User: The target is deoxyuridine 5'-triphosphate nucleotidohydrolase from Pseudomonadota: MTTARRPGKSGAGVRVGVVRLAHGRSLPLPAYQTKGAAGLDLLAALDVQAPMTLAPGARVLVPTGLIIELPPGYEAQVRPRSGLALNYGVTVLNSPGTIDCDYRGEVRVILANLGQAPFEIRRGERIAQLVVSPVTHAELIEVIAVTETARGAGGFGSTGKSGAKENERSRKAVPEKKSIPSPASGSKKTRSAKAGARNR

The starting design is an 83-residue minibinder: LDWTGMTPEERDRRRQRIMKLDRAWLASTRRELAADEAQLARVRAAGNSGALRMEALNLQQDMNEKRGMIRATEAELAELAAM

Co-folded model of the target and the binder:
């Protein structure tokens, strides 16, 4: 029997192995800030006597002192904290920083300063969050054509045939008048995406 | 590190696993530090603009942090080896 294991979303967490490296030994393990939090807080594992300065427009690689062991079928993502982004313009440059289940290096955070003032990073500060989630491994099957959808090849708010946006200029085939609900979701300049229900 | 409650065999296995992780981490980080040193030399050779000076300062900051972490890991290895 080879049934893939399926953890529940909210009640059945997944076990993630964690090791603290020497420079992270004195820091607590990451924790969720609240029961409803989506991410574990990541702490800067810097020397307490050597904080980093992140100048405007610069980026730095901040250690966390952690190695994680994700089970197969899971990834982790390093995501920014909203407070740092809003208050200081500090983000995770490669967000989401994807961690594959077979990665055994130190989890490190690439912080970037899009703000106008230097940002200090000190040992133990919460610099990012770690989100663990299941991931579907895709098998790509090349086909000659894809099925048609109402969105067609429209991008930027509609569903297309490919990952690249195609120009939607030719999609005038749905030009009805406007019913407001429909056009917001897909059409661009020529919306004629109009529902048949009129008002009535 | 807390060893209480471990049998001698459990303690030895955990000690060896930590030492193996520390050695691998050191090797990787020493390579990164050497690459940072080479990059700093290139940045300094490229000129002395304000942007290049800022990049050099950031590299030096990164390098200093790596050196501190290397020393901490070497100290841990020495402690574990003495057990």
């Amino acid at each position: 029997m080879t049934t893939a294991r399926r953890p529940g979303k909210s009640g059945a967490g997944v076990r993630v192995g964690v090791v603290r490296l020497a420079h992270g030994r004195s820091l607590p393990l990451p924790a969720y800030q609240t029961k409803g939090a989506a991410g574990l807080d990541l702490l800067a594992a810097l020397d307490v006597q050597a904080p980093m300065t992140l100048a405007p427009g610069a980026r730095v690689l901040v250690p966390t002192g952690l190695i994680i062991e994700l089970p197969p079928g899971y990834e982790a993502q390093v995501r920014p904290r909203s407070g740092l982004a809003l208050n200081y313009g500090v983000t995770v440059l490669n967000s989401p920083g994807t961690i594959d289940c077979d990665y055994r290096g130190e989890v490190r955070v690439i912080l970037a300063n899009l703000g106008q003032a230097p940002f200090e990073i000190r040992r133990g500060e919460r610099i990012a969050q770690l989100v663990v989630s299941p991931v579907t491994h895709a098998e790509l099957i090349e086909v000659i054509a894809v099925t048609e959808t109402a969105r067609g090849a429209g991008g930027f708010g509609s569903t297309g045939k490919s990952g690249a946006k195609e120009n939607e200029r030719s999609r005038k085939a749905v030009p009805e008048k406007k019913s407001i609900p429909s056009p917001a979701s897909g059409s661009k300049k020529t919306r004629s995406a109009k529902a048949g229900a009129r008002n009535r | 590190l807390d060893w209480t409650g471990m049998t001698p065999e459990e303690r030895d296995r955990r000690r060896q696993r930590i030492m193996k992780l520390d050695r691998a981490w050191l090797a990787s980080t020493r390579r990164e530090l050497a690459a940072d040193e080479a990059q700093l030399a290139r940045v300094r050779a490229a000129g002395n603009s304000g942007a290049l000076r800022m990049e050099a300062l950031n590299l030096q900051q990164d390098m200093n942090e790596k050196r501190g972490m290397i020393r901490a890991t070497e100290a841990e290895l020495a402690e574990l080896a003495a057990m």

Where do they meet?

Advisor: Two binder helices lie across target strands, loops and a short helix. The target offers nonpolar side chains, including L21, L46, M52 and P63, alongside H23 and the charged R25, D47, E106 and R108. Every structure and outcome here is computed, with no binding measurements behind it.

User: The first round mutates the binder from L to M at position 21. What happens?

Advisor: The leucine rests against target V19. With methionine, predicted binding is essentially unchanged, so the start remains the working design. The new side chain reaches both V19 and L21 of the target, apparently without benefit.

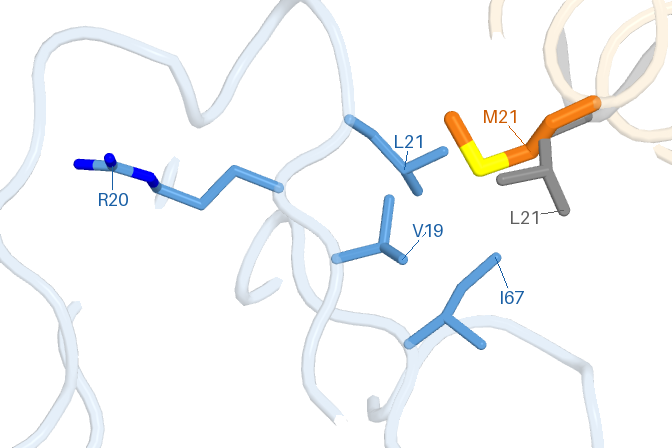
L to M at position 21, with the old side chain gray, the new one orange, and target V19, R20, L21 and I67 blue. Each close-up shows one of several predicted models, with close polar atoms joined by dashes; the discussion ignores those that don't recur across predictions.

User: What about E to V at position 65?

Advisor: The glutamate, on helix 2, lies against target L46 and M52. This variant ranks far higher and becomes the working design. Valine keeps both contacts and adds target P63. Elsewhere, binder W25 packs against target E106, binder N58 hydrogen-bonds to the backbone of target R59, and binder R71 forms a salt bridge with target D47. Valine probably spares the cost of burying a charge in a nonpolar patch and lets the helix settle.

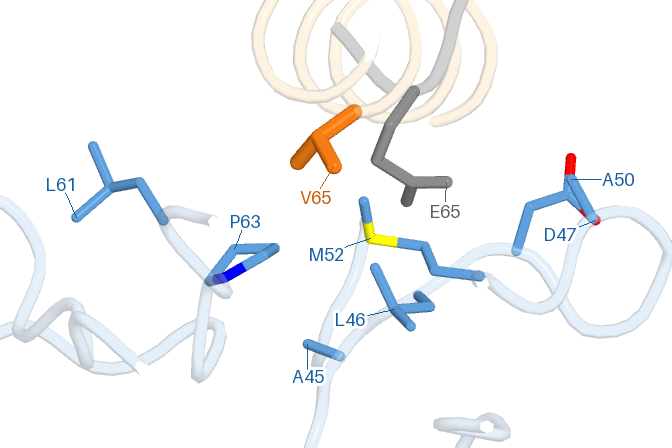
E to V at position 65, with target L46, M52 and P63.

User: And E to D at position 76?

Advisor: The glutamate touches target A22 and forms a salt bridge with target R25. The mutation is computed to be neutral and is left out. Aspartate keeps both interactions, suggesting that a shorter acid suffices. Binder L1 leaves target R25, while binder K66 is no longer near the like-charged target R108.

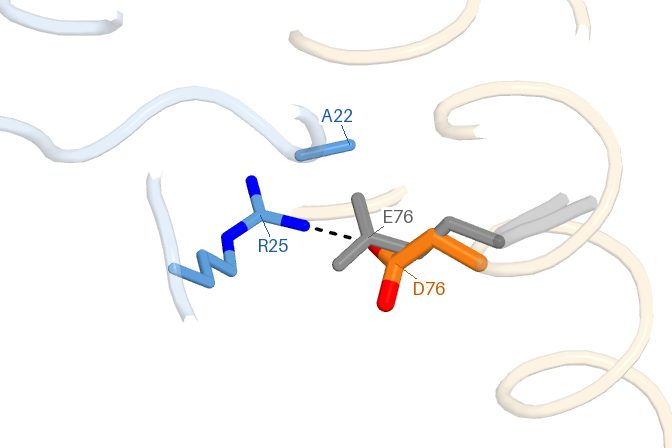
E to D at position 76, beside target A22 and R25.

User: How does L to V at position 57 fare?

Advisor: This helix 2 leucine only grazes target A58. The variant ranks about the same, so leucine stays. Valine makes no lasting target contact, and there was probably little to lose.

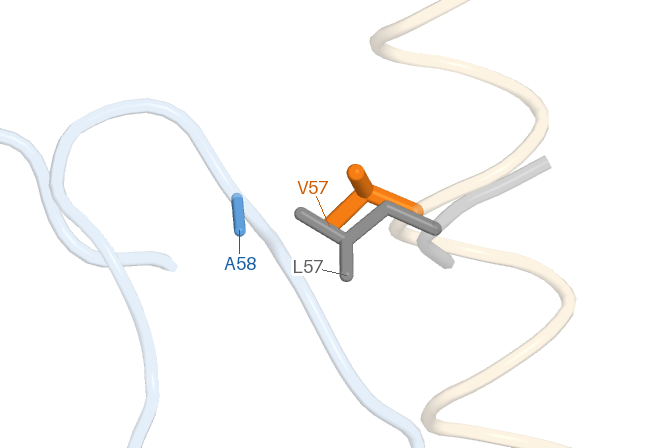
L to V at position 57, with target A58.

User: What does L to V at position 21 do?

Advisor: In the working design, this helix 1 leucine sits against target L21. The modelled interface holds level, and leucine is retained. Valine just brushes that partner, and binder L1 loses target R25. With three nonpolar residues faring alike, exact shape seems unimportant here.

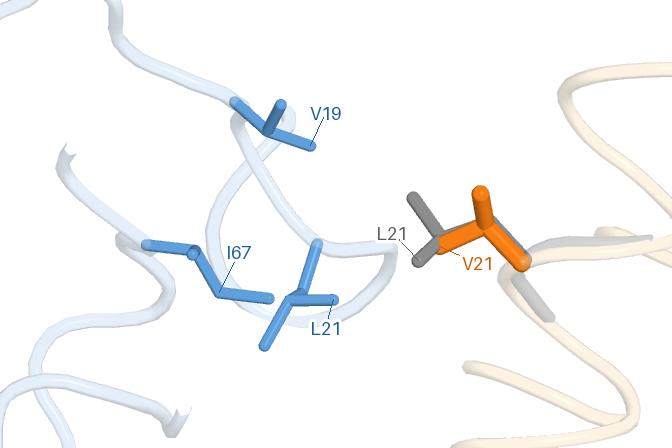
L to V at position 21, near target V19, L21 and I67.

User: How about L to S at position 1?

Advisor: The leucine, in the binder's opening loop, leans on target R25. Predicted binding is about unchanged, and the mutation is set aside. Serine has no persistent partner, and binder W25 stops packing against target E106, so neither contact appears essential.

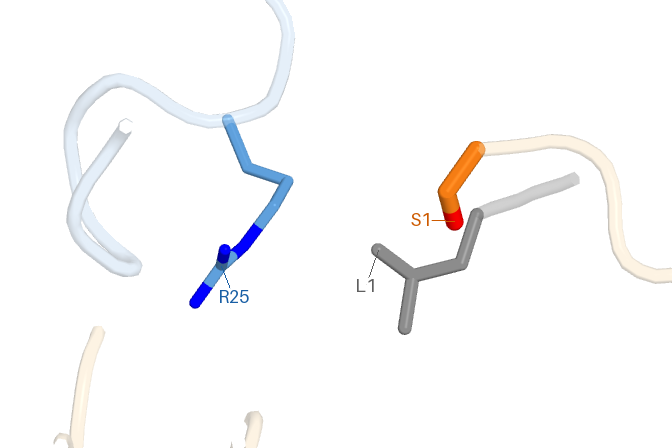
L to S at position 1, with target R25.

User: What comes of M to E at position 69?

Advisor: This helix 2 methionine contacts target H23 and P63. The ranking hardly moves, and methionine stays. Glutamate keeps only H23 and brings its charge near target E106. Binder N58 loses its packing and hydrogen bond with target R59, and binder D62 its bond to the backbone of target L61. The contacts don't explain why this is tolerated.

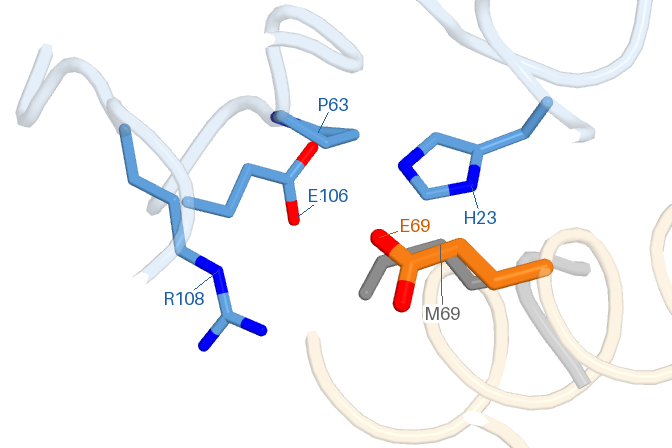
M to E at position 69, among target H23, P63, E106 and R108.

User: And L to I at position 1?

Advisor: Leucine again starts against target R25. The swap is computed to be neutral and is not kept. Isoleucine preserves that contact, while packing between binder W25 and target E106 disappears. Since serine fares similarly, this position probably contributes little.

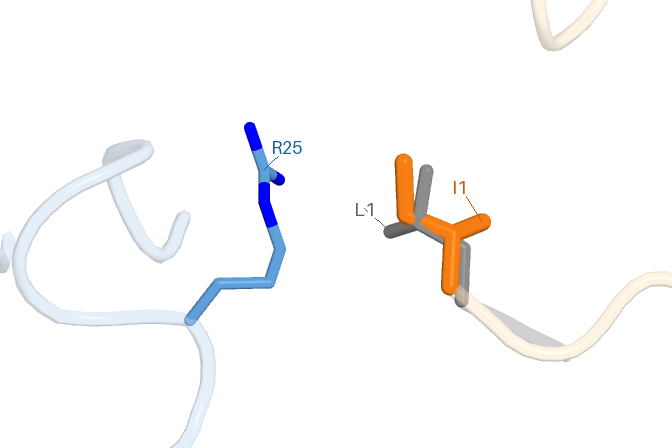
L to I at position 1, beside target R25.

User: What happens with W to E at position 25?

Advisor: The tryptophan, on helix 1, spans target L21, H23 and E106. The modelled interface improves, and glutamate joins V65 in the working design. It touches only target L21, so added contacts cannot explain the gain. Perhaps the bulky ring fits awkwardly, whereas glutamate can lay its methylenes on the leucine and leave its charge in water.

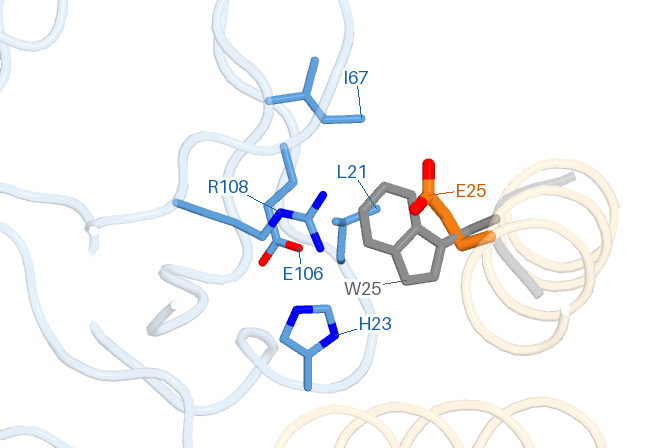
W to E at position 25, with target L21, H23 and E106.

User: What about G to H at position 68?

Advisor: This helix 2 glycine scarcely reaches target D47. Predicted binding is effectively unchanged, so glycine remains. Histidine packs against D47, and binder Q61 and A72 gain contacts with target M52 and A22, respectively. However, binder N58 lets go of target R59, and binder D22 loses a salt bridge to target R25. These shifts may cancel.

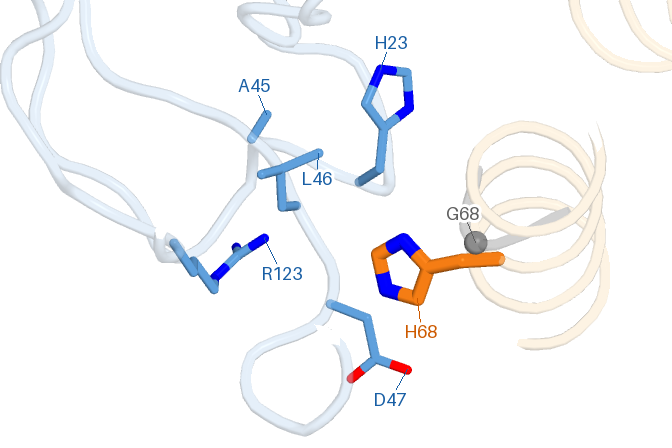
G to H at position 68, near target H23, L46 and D47.

User: How does I to Y at position 18 compare?

Advisor: The isoleucine, on helix 1, skims target R25. The variant ranks level with the working design and is not adopted. Tyrosine lies more fully against the arginine, but covering that flexible side chain seems to add little.

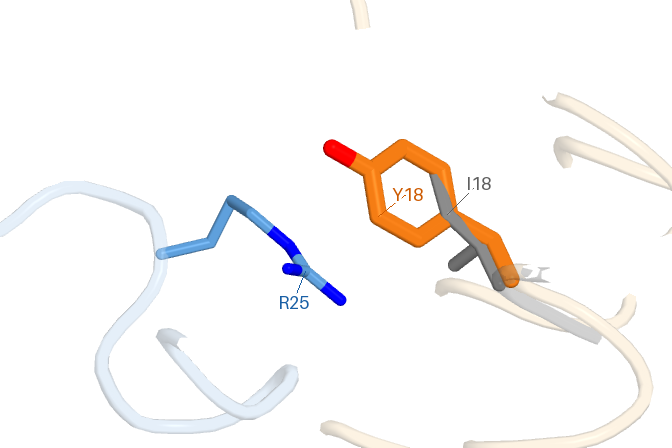
I to Y at position 18, beside target R25.

User: And L to F at position 57?

Advisor: The leucine now lightly touches target A55 and A58. The modelled interface neither improves nor deteriorates, and leucine stays. Phenylalanine merely brushes target T53 and A55, while binder D22 and N58 lose their links to target R25 and R59. Like valine, it suggests a peripheral position.

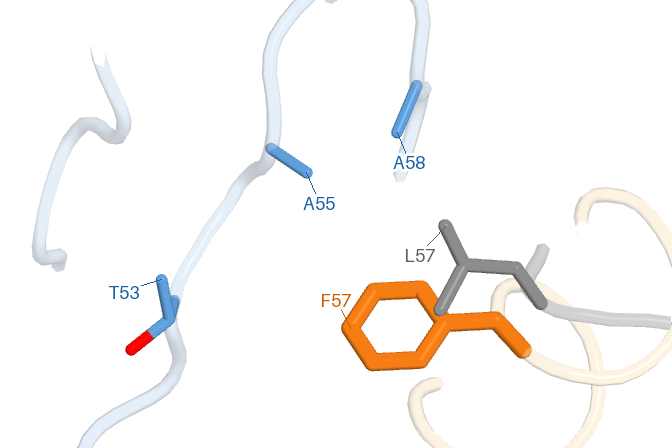
L to F at position 57, with target T53, A55 and A58.

User: What does Q to N at position 61 do?

Advisor: This helix 2 glutamine hydrogen-bonds to the backbone of target T53 and rests on target V60. The mutation is computed to be favorable and enters the working design. Asparagine gives up the hydrogen bond but nestles against target M52 and V60. The shorter amide may simply fit this space better.

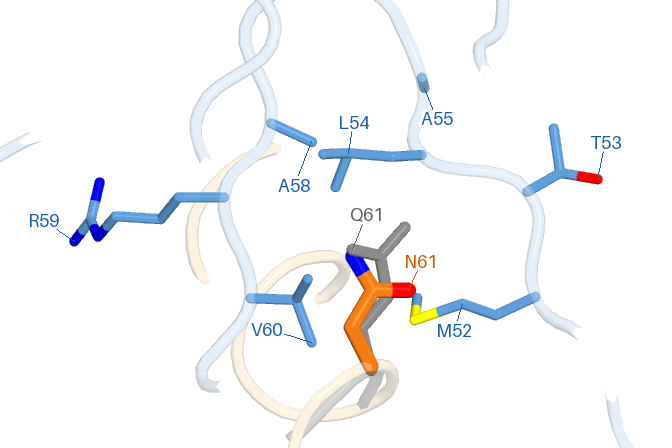
Q to N at position 61, among target M52, T53 and V60.

User: How about R to N at position 71?

Advisor: The arginine, on helix 2, pairs with target D47. Predicted binding is roughly unchanged, and arginine is retained. Asparagine finds no stable partner, and the bridge from binder D22 to target R25 also goes. Possibly these salt bridges barely repay the cost of shedding water.

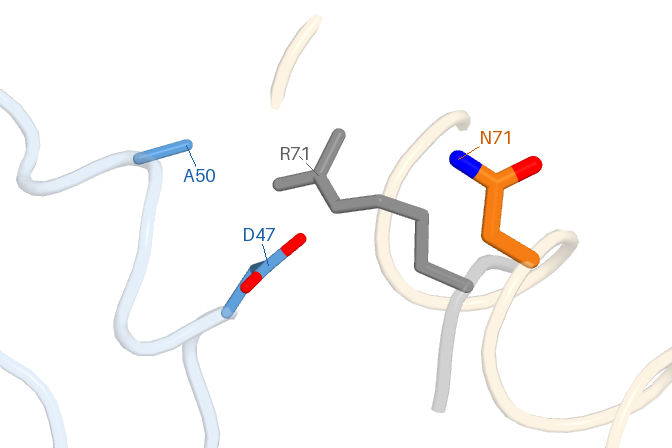
R to N at position 71, with target D47 and A50.

User: What follows from M to I at position 54?

Advisor: This helix 2 methionine covers target G57 and A58. The variant ranks about equally, leaving the working design as it is. Isoleucine makes only glancing contact with target P56 and G57, and binder D22 loses target R25. Close packing at this turn appears optional.

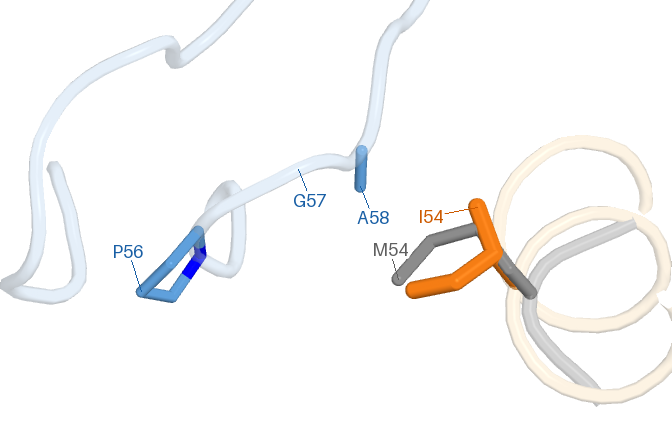
M to I at position 54, near target P56, G57 and A58.

User: And D to L at position 62?

Advisor: The aspartate, on helix 2, hydrogen-bonds to the backbone of target L61. Predicted binding is reduced, so aspartate stays. Leucine packs against L61, binder N58 gains contact with target A58, and binder D22 loses its bridge to target R25. Leucine may cover a backbone group while leaving it unpaired. That could matter more than the lost bond alone, which also vanishes without penalty in the round at position 69.

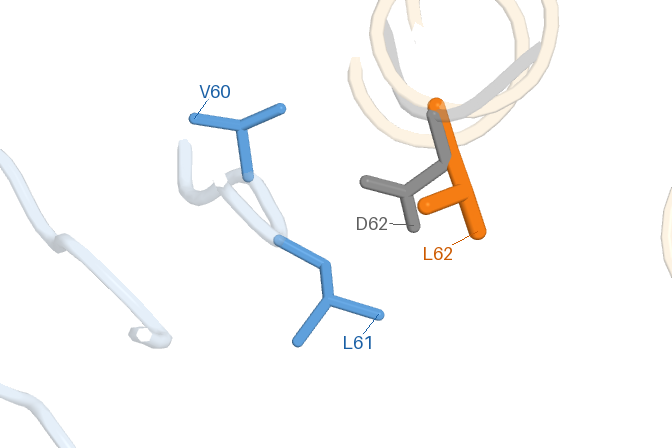
D to L at position 62, beside target V60 and L61.

User: Which design ranks highest overall?

Advisor: It combines E to V at position 65, W to E at position 25 and Q to N at position 61. It ranks far higher than the start, and its interface is predicted with confidence.

Its sequence is: LDWTGMTPEERDRRRQRIMKLDRAELASTRRELAADEAQLARVRAAGNSGALRMEALNLQNDMNVKRGMIRATEAELAELAAM

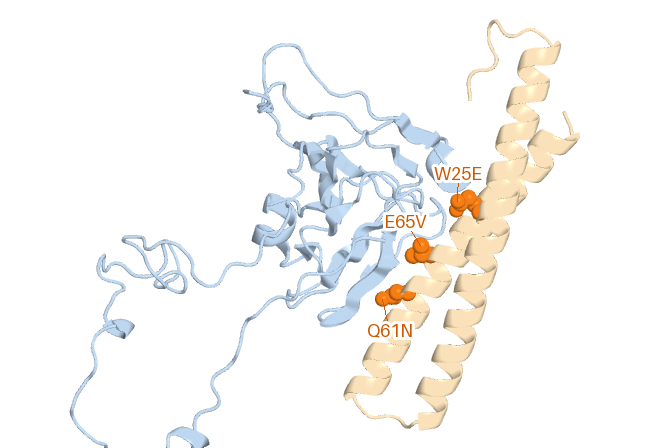
The final complex, with the target pale blue, the binder pale orange and side chains differing from the start as orange spheres.

User: What does this target want from a binder?

Advisor: The predictions favor an interface carried mainly by helix 2. They prefer a compact nonpolar residue at binder position 65 against target L46 and P63, a short amide at 61 against target M52 and V60, and a hydrogen-bonding aspartate at 62 for the backbone of target L61. On helix 1, they favor glutamate over tryptophan at 25, beside target L21.

Binder E32 pairs with target R108 and binder N58 bonds to target R59, though neither is varied. Either acid at binder position 76 suits target R25, and binder positions 1, 18, 21, 54, 57, 68, 69 and 71 tolerate the mutations tried. The predictions argue against an acid at 65, a bulky ring at 25 and a greasy side chain at 62, and they do not reward extra contact for its own sake.